# Reshaping a minibinder against a galactitol-specific PTS IIB component

The binder covered a surface where two helical stretches, neighbouring loops and a strand meet, on the galactitol-specific IIB component of a phosphotransferase system (PTS) from Eubacteriales.

Target sequence: MESKKVLICCANGVATSTFVAMKCKNKFKEMGITAEVSTCTSLEVKSKAQRMKPDLIISNVGKSIKVPEGIPVVYGVNLLSGREMDATWDEILEHLNK

Starting minibinder, 94 residues: MVMEVIKMAMKLAKKMSSKSARRLIRALRKVRIFVDNPDDVEEDDYLNLSKELSEIAKGFEGKNKQAAFLTQFFVEYNQEMAIEKREEREARNN

Structure prediction before any mutation:
Amino acid sequence: MESKKVLICCANGVATSTFVAMKCKNKFKEMGITAEVSTCTSLEVKSKAQRMKPDLIISNVGKSIKVPEGIPVVYGVNLLSGREMDATWDEILEHLNK
Amino acid sequence: MVMEVIKMAMKLAKKMSSKSARRLIRALRKVRIFVDNPDDVEEDDYLNLSKELSEIAKGFEGKNKQAAFLTQFFVEYNQEMAIEKREEREARNN
């Protein structure tokens, strides 16, 4: 089973990214997906994505962030708010199952 | 997730007897209203509540790490919801 790499981007703090990361790790475990989950700030995301080359970026700071070409970006704020969660999970899992 | 964190933070604040804890309880009621009525909330509403919560978080610094952390969650949550509202508005205008 291939290991996937997921990068979670938040603004300046660590509190929301901690909760999103925990939710992702639990969901991936439930579904049998092997994934490395890392976090960063919006200031770090371009350089960390270049180094890490994640399969997916989950952004809590909008979709307009600058990232290396070819890496899909999904709205993480829906995981916090609880709105459209099923659609958000479907989008995340689609990118991880390519 | 936000409702679960509200419940955690309410439970913690109700065990405390500080001014900051009472302020947090009132601010969390506002967060709950925003969660229940998202179409009535604008970008600036989220930003103003985030500023209020940031001041409350300062009241817990050096006194209660869990309360400071949970309050910081709501500071960031409101900032992130404000970004979403801004992007939704800009998408409609384009």
């Amino acid at each position: 089973m291939e290991s996937k790499k997921v990068l979670i981007c938040c603004a300046n703090g660590v509190a929301t990214s901690t909760f999103v990361a925990m939710k992702c790790k639990n969901k991936f475990k439930e579904m049998g997906i092997t994934a490395e989950v890392s976090t960063c700030t919006s200031l770090e995301v371009k350089s960390k994505a270049q180094r890490m080359k994640p399969d997916l970026i989950i952004s809590n700071v909008g979709k307009s962030i600058k990232v290396p070409e070819g890496i899909p970006v999904v709205y993480g704020v829906n995981l916090l708010s609880g709105r459209e969660m099923d659609a958000t999970w479907d989008e995340i899992l689609e990118h991880l199952n390519k | 997730m936000v409702m679960e964190v509200i419940k955690m933070a309410m439970k913690l604040a109700k065990k405390m007897s500080s001014k900051s804890a009472r302020r947090l309880i009132r601010a969390l009621r506002k967060v709950r209203i925003f969660v229940d009525n998202p179409d009535d909330v604008e970008e600036d509403d989220y930003l103003n509540l985030s500023k209020e919560l940031s001041e409350i978080a300062k009241g817990f610094e050096g006194k209660n790490k869990q309360a400071a952390f949970l309050t910081q969650f709501f500071v960031e949550y409101n900032q992130e919801m404000a970004i979403e509202k801004r992007e939704e508005r800009e998408a409609r205008n384009n």

On the target, Ala15, Thr16 and Phe19 lay along one helical stretch, and Val77, Leu80 and Ser81 along the other. Tyr75 sat on the strand, with loops at Gly13–Val14, Asn60–Ser64 and Gly82–Glu84. The binder met this surface mainly through helix 4.

All structures and binding effects here are computed estimates that experiments would have to confirm. Each step made substitutions in the parent sequence, the best binder up to that point, and was compared with it.

## Step 1

F73H, I83L and E84D were predicted to be severely damaging. In the parent's helix 4, Phe73 lay against target Ala15, Thr16, Phe19 and Leu80, Ile83 touched target Val61, and Glu84 paired with target Arg83. Polar histidine may suit that largely greasy patch poorly, but the variant had no reliable placement to examine.

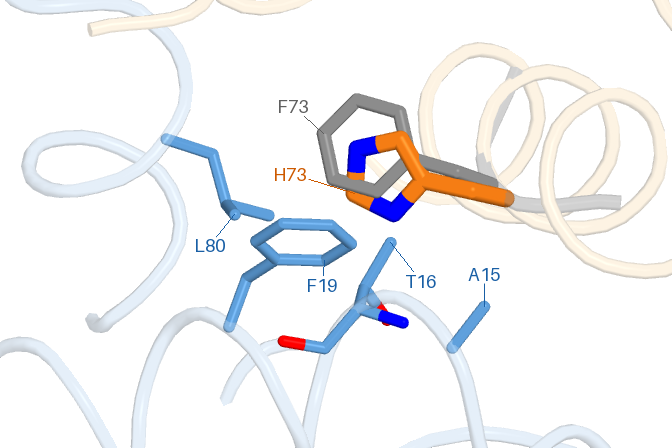
F73H overlaid on the parent's pose near target Ala15, Thr16, Phe19 and Leu80, with the old side chain gray, the new one orange and target residues blue. Dashes in these pictures mark polar contacts in a single prediction; the text counts only contacts that most of the models share.

## Step 2

With P38D, F73Y, E80F and E84L, the modelled interaction became far weaker and its geometry uncertain. Binder Glu80 had hydrogen-bonded to target Thr16, which a phenylalanine side chain cannot do. Binder Pro38 and Glu84 had both engaged target Arg83, and position 73 acquired a hydroxyl, so several causes were possible.

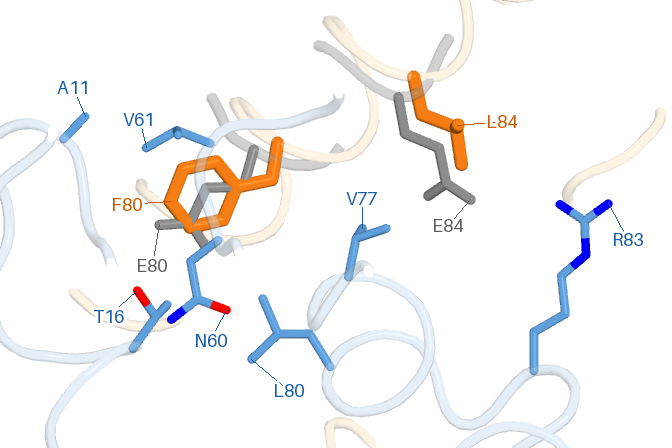
E80F and E84L beside target Thr16, Asn60, Val77 and Arg83.

## Step 3

V2G, L70E and E87Q were expected to reduce affinity sharply, and no trustworthy pose emerged. Binder Glu87 had hydrogen-bonded to target Tyr75 and the Lys63 backbone, and neutral glutamine may accept such bonds less strongly. Glycine could also have loosened helix 1, where binder Val2 made a backbone bond to target Leu80.

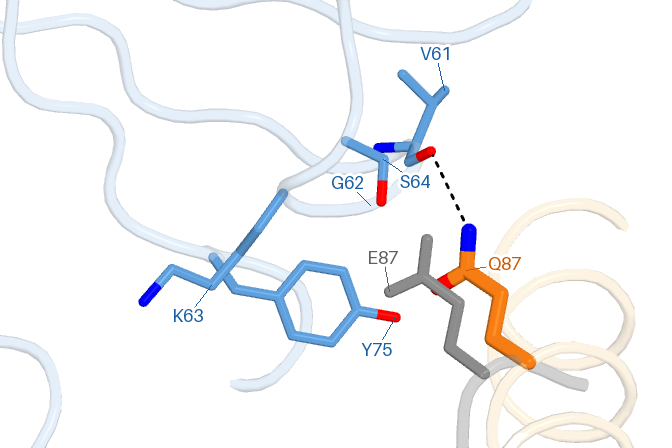
E87Q near target Gly62, Lys63 and Tyr75.

## Step 4

Y77F and E84F, both in helix 4, were expected to enhance affinity. Binder Phe77 kept the tyrosine's contacts with target Leu80 and Ser81 and added target Val77. Binder Phe84 gave up the salt bridge to target Arg83, but lay against target Tyr75 as well as Val77. More continuous nonpolar packing around that valine probably outweighed the lost charge pair. This variant became the parent sequence.

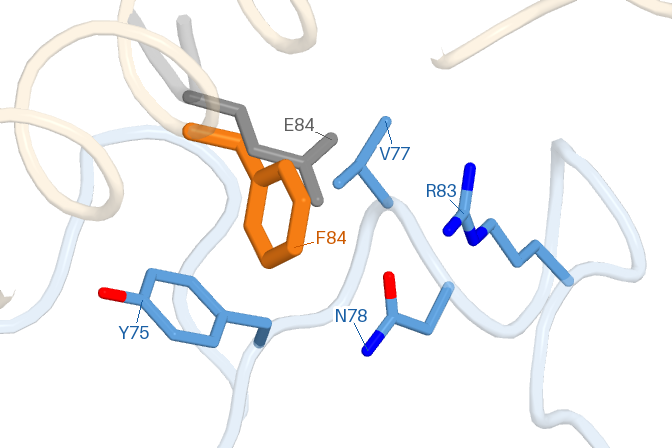
E84F among target Tyr75, Val77, Asn78 and Arg83.

## Step 5

The modelled interaction weakened drastically with V2I and E76L, leaving no dependable pose. Binder Glu76 had hydrogen-bonded to the backbone of target Val14, Ala15 and Thr16, and to the Thr16 side chain. Exposed backbone NH groups at the start of a helix suit a carboxylate, and leucine cannot satisfy them. This seemed a likelier cause than the modest enlargement of binder Val2.

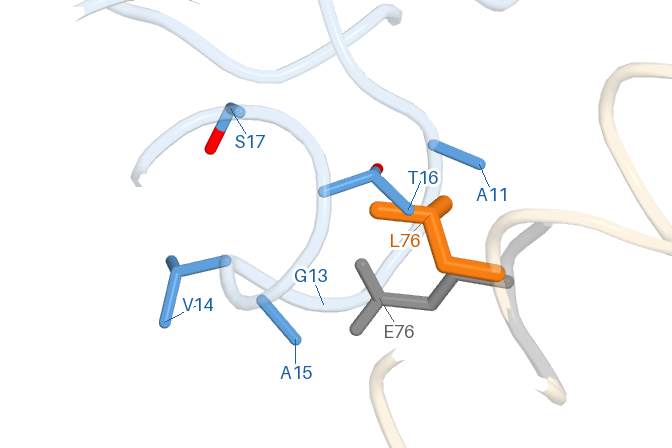
E76L superimposed on the parent's pose at target Gly13, Val14, Ala15 and Thr16.

## Step 6

E61R and F84E were predicted to be damaging. Binder position 61, in a loop, had no lasting target contact with either residue. Restoring binder Glu84 recovered the salt bridge to target Arg83 but lost the packing on target Tyr75, and binder Asp39 lost its own bridge to that arginine. The result supported a preference for the ring at position 84.

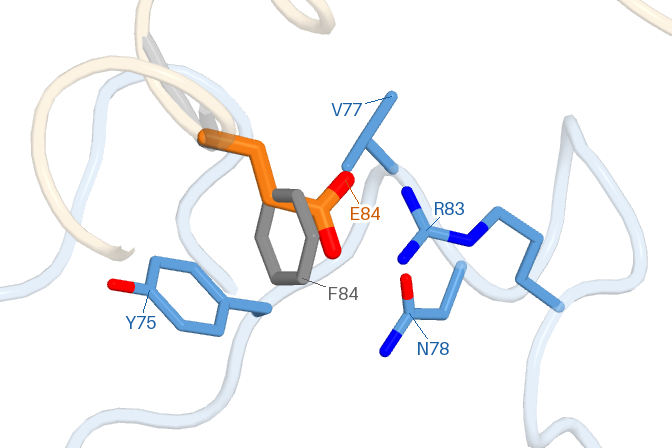
F84E beside target Tyr75, Val77 and Arg83.

## Step 7

N48D, S50A and E88R were predicted to be tolerated, with essentially no change. The first two sat in helix 3, clear of the target. Binder Arg88 formed a new salt bridge with target Glu84 but also approached the like-charged target Arg83, so attraction and repulsion may have cancelled. The parent sequence was retained.

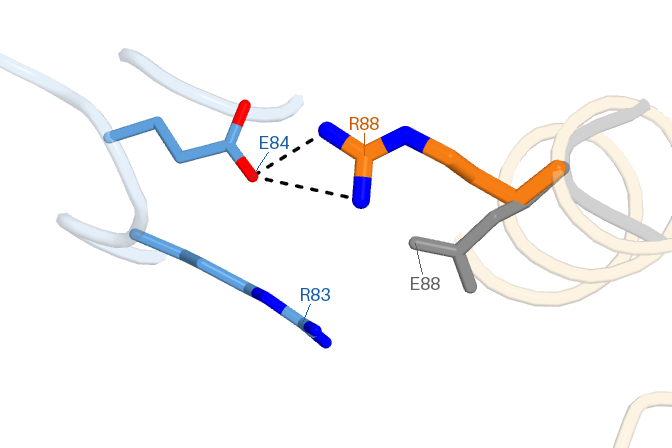
E88R near target Arg83 and Glu84.

## Step 8

A large drop in predicted affinity followed M8Q, F77V, E80F and E87L, and the binder could not be placed reliably. Binder Met8 had only grazed target Phe19. More plausibly, valine at binder position 77 left a gap over target Leu80, while replacing both glutamates removed hydrogen bonding to target Thr16 and the Lys63 region.

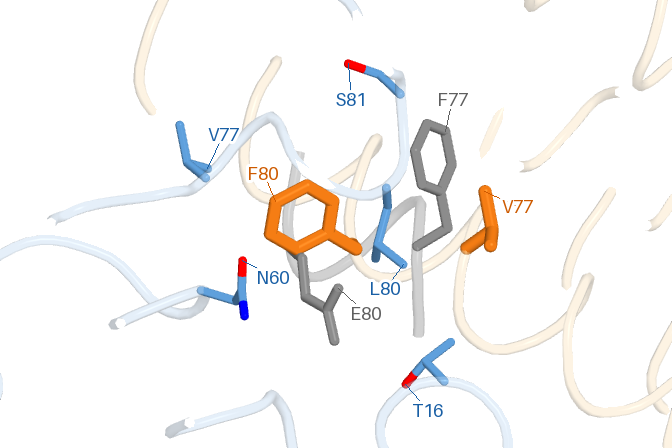
E80F and F77V facing target Thr16, Asn60, Val77, Leu80 and Ser81.

## Step 9

V2N, E80S, I83L and E87L were expected to reduce affinity greatly. Serine at binder position 80 was probably too short to reach target Thr16, and leucine at 87 could not bond to target Lys63, Ser64 or Tyr75. Without a credible pose, these effects could not be separated from the other substitutions.

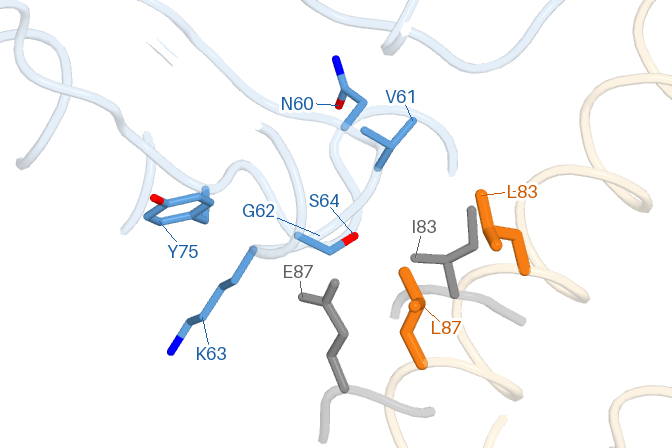
E87L and I83L along target Asn60–Ser64 and Tyr75.

## Step 10

D39E and E76Q made the modelled interaction weaker. Binder Gln76 kept hydrogen bonds to the target's Ala15 backbone and Thr16 side chain, but lost those to the Val14 and Thr16 backbone. An amide, with one oxygen replaced by a donor group, apparently fitted this site less well. In the binder's loop, Glu39 also failed to keep the Asp39 salt bridge with target Arg83.

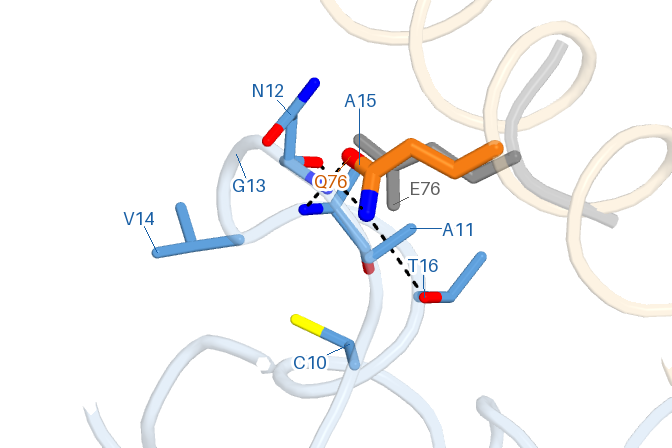
E76Q against target Gly13, Val14, Ala15 and Thr16.

## Step 11

M1E, Q66L and E88R were predicted to be advantageous. Binder Met1 had rested on target Phe19, Lys23 and Leu80, whereas Glu1 lay against target Met85. Binder Leu66 made no sustained contact. Binder Arg88 again paired with target Glu84, now without crowding target Arg83, which may have helped, although the contacts did not clearly explain the gain. All three substitutions entered the parent sequence.

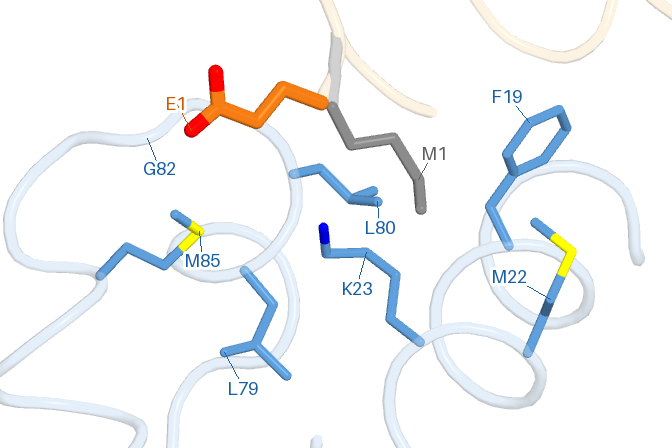
M1E near target Phe19, Lys23, Leu80 and Met85.

## Step 12

For F73Q and E87A, the prediction was severe damage and an unresolved pose. Glutamine replaced the binder's ring over target Phe19 and Leu80 with a polar group, while alanine removed the carboxylate that bonded to target Lys63 and Tyr75. Helix 4 thus probably lost support at two separate sites.

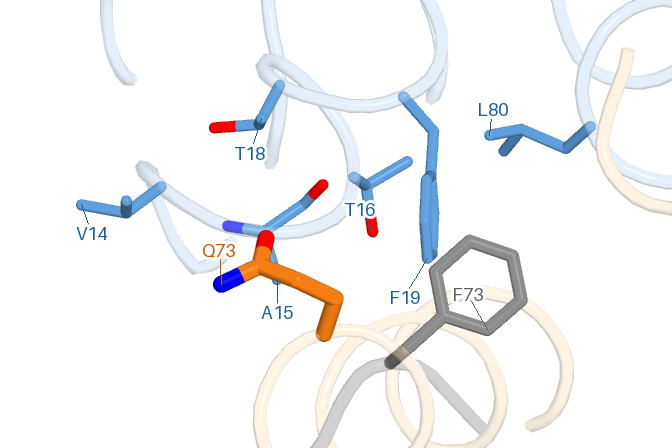
F73Q facing target Ala15, Thr16, Phe19 and Leu80.

## Step 13

The modelled interaction became much weaker with V2F, D39E, I83M and E87T, and no convincing placement was found. Threonine can hydrogen-bond, but probably lacked the reach of binder Glu87. The bulky ring at binder position 2, beside target Leu80, and the altered contacts with target Val61 and Arg83 could also have contributed.

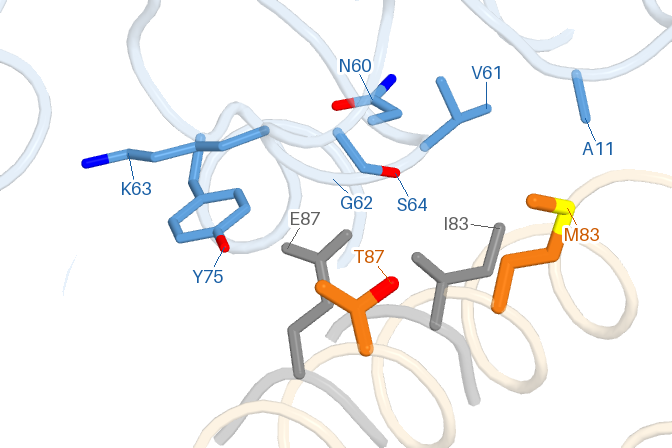
E87T and I83M near target Val61, Gly62, Lys63 and Tyr75.

## Step 14

P38M and F73I were expected to reduce affinity. Binder Met38 added target Ser81 to the existing Arg83 contact. Binder Ile73, however, touched only target Ala15, losing Thr16, Phe19 and Leu80, and binder Phe69 also left target Phe19. Hydrophobicity alone seemed insufficient at position 73, where the patch apparently needed a broad ring.

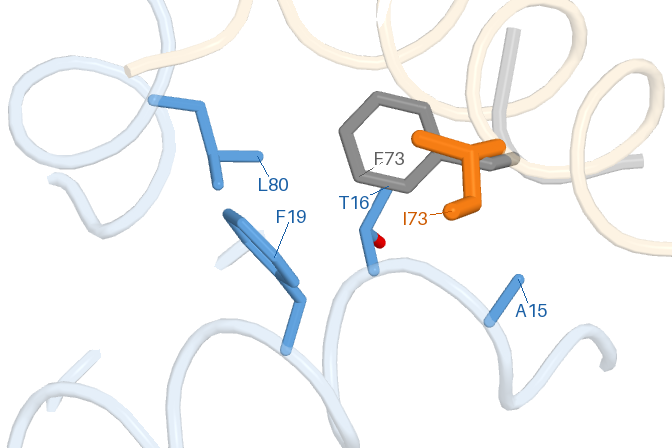
F73I beside target Ala15, Thr16, Phe19 and Leu80.

## Step 15

Q72V, F77M and E87N were predicted to be highly damaging, with the pose left in doubt. Binder Gln72 had only brushed target Ala15. Flexible methionine may have covered target Val77 and Leu80 less well than binder Phe77, and asparagine lacked both the length and the charge of binder Glu87.

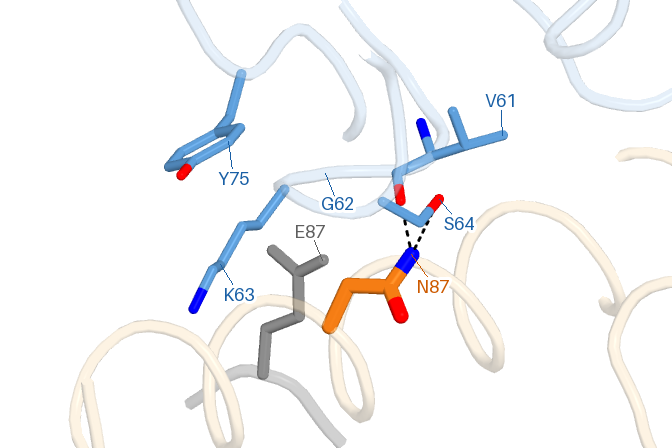
E87N near target Gly62, Lys63 and Tyr75.

## Step 16

E1V, D39N and E76N were expected to reduce affinity markedly. The shorter, neutral binder Asn76 bonded to the target's Asn12 backbone and abandoned the whole network at Val14–Thr16, probably the main loss. Binder Asn39 also lost the bridge to target Arg83. Binder Val1 gained contacts with target Phe19, Lys23 and Leu80, but these did not compensate.

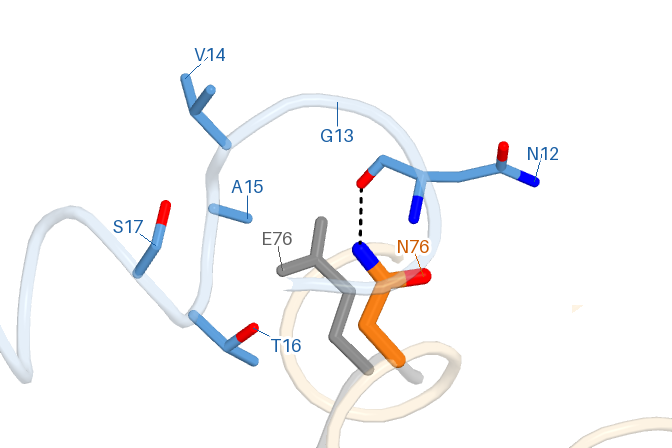
E76N alongside target Asn12, Val14, Ala15 and Thr16.

## Step 17

With P38G, D39F, D45V and A67V, the modelled interaction got stronger. In the binder's loop, Gly38 exchanged proline's packing on target Arg83 for a backbone hydrogen bond. Binder Phe39 replaced the salt bridge with packing on target Ser81 and Arg83. Glycine's flexibility may have helped the ring settle against the arginine's long side chain. Binder Val45 and Val67 stayed off the interface, though indirect effects remained possible. All four were carried forward.

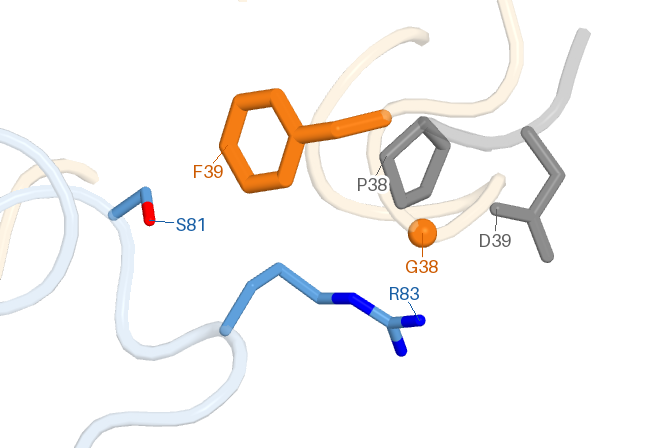
D39F and P38G at target Ser81 and Arg83, with the old binder overlaid on the new pose.

## Step 18

Predicted affinity fell with M8E, G62K, Q72E and F84A. Binder positions 8 and 62 had no persistent target contact, and Glu72 only skimmed target Ala15, where glutamine had packed. Binder Ala84 still touched target Tyr75 but lost Val77 and Asn78, again suggesting that this site favored a large ring.

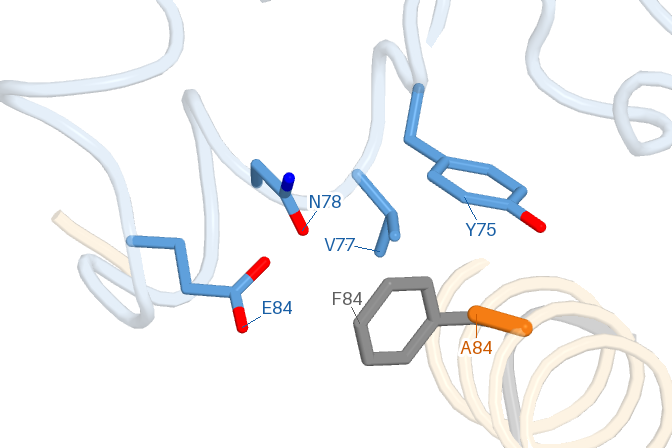
F84A near target Tyr75, Val77 and Asn78.

## Step 19

E80V, E87L and R88H were predicted to be strongly damaging and gave no reliable pose. Nonpolar side chains at binder positions 80 and 87 could not maintain the hydrogen bonds to target Thr16, Lys63 and Tyr75. Histidine, shorter and mostly neutral, was also unlikely to preserve the salt bridge to target Glu84.

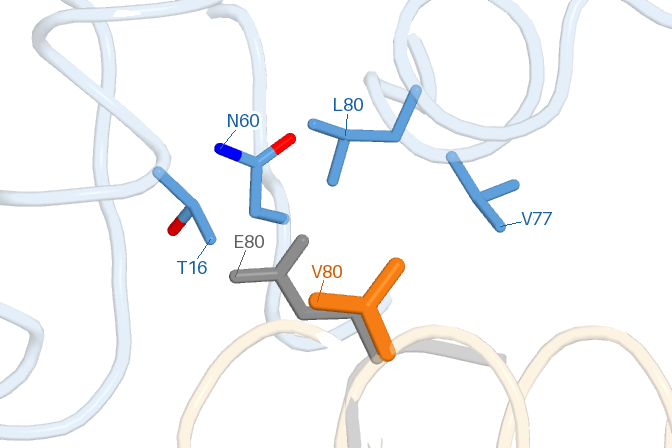
E80V facing target Thr16, Asn60, Val77 and Leu80.

## The resulting design

The best design came from step 17 and carried M1E, P38G, D39F, D45V, Q66L, A67V, Y77F, E84F and E88R. Its predicted binding was far stronger than that of the starting design, and its interface was modelled with confidence.

Final sequence: EVMEVIKMAMKLAKKMSSKSARRLIRALRKVRIFVDNGFDVEEDVYLNLSKELSEIAKGFEGKNKLVAFLTQFFVEFNQEMAIFKRERREARNN

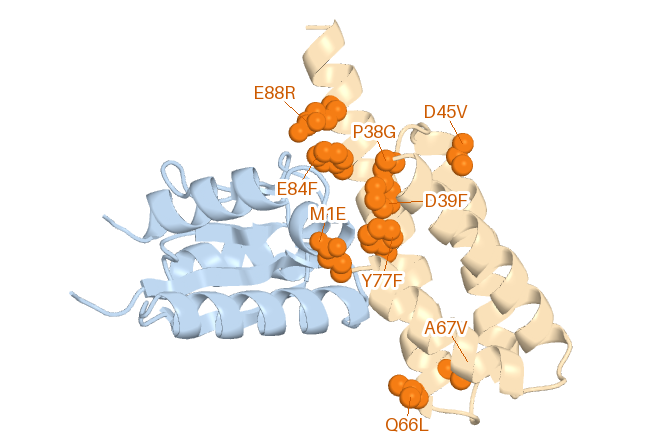
The final complex, with the target pale blue, the binder pale orange and side chains that differ from the start as orange spheres.

## What the predictions favored

Substitutions always came in groups, so preferences at single positions were inferences. The predictions favored a helix combining aromatic packing with well-placed glutamates. Phenylalanine suited binder position 73 over target Phe19 and Leu80, position 77 over target Val77 and Leu80, and position 84 against target Tyr75 and Val77.

Glutamate was favored at binder position 76 for the target's Val14–Thr16 backbone, at 80 for target Thr16, and at 87 for target Tyr75 and the Lys63 backbone. Binder Val2 and Ile83 were also best retained, although their variants were confounded by other changes. At the edge, binder Gly38 and Phe39 beside target Arg83, and binder Arg88 beside target Glu84, accompanied predicted gains.

The changes to avoid were shortening or neutralizing the three glutamates, and replacing the helix 4 rings with smaller or more polar side chains. Salt bridges to target Arg83 appeared dispensable when aromatic packing took their place.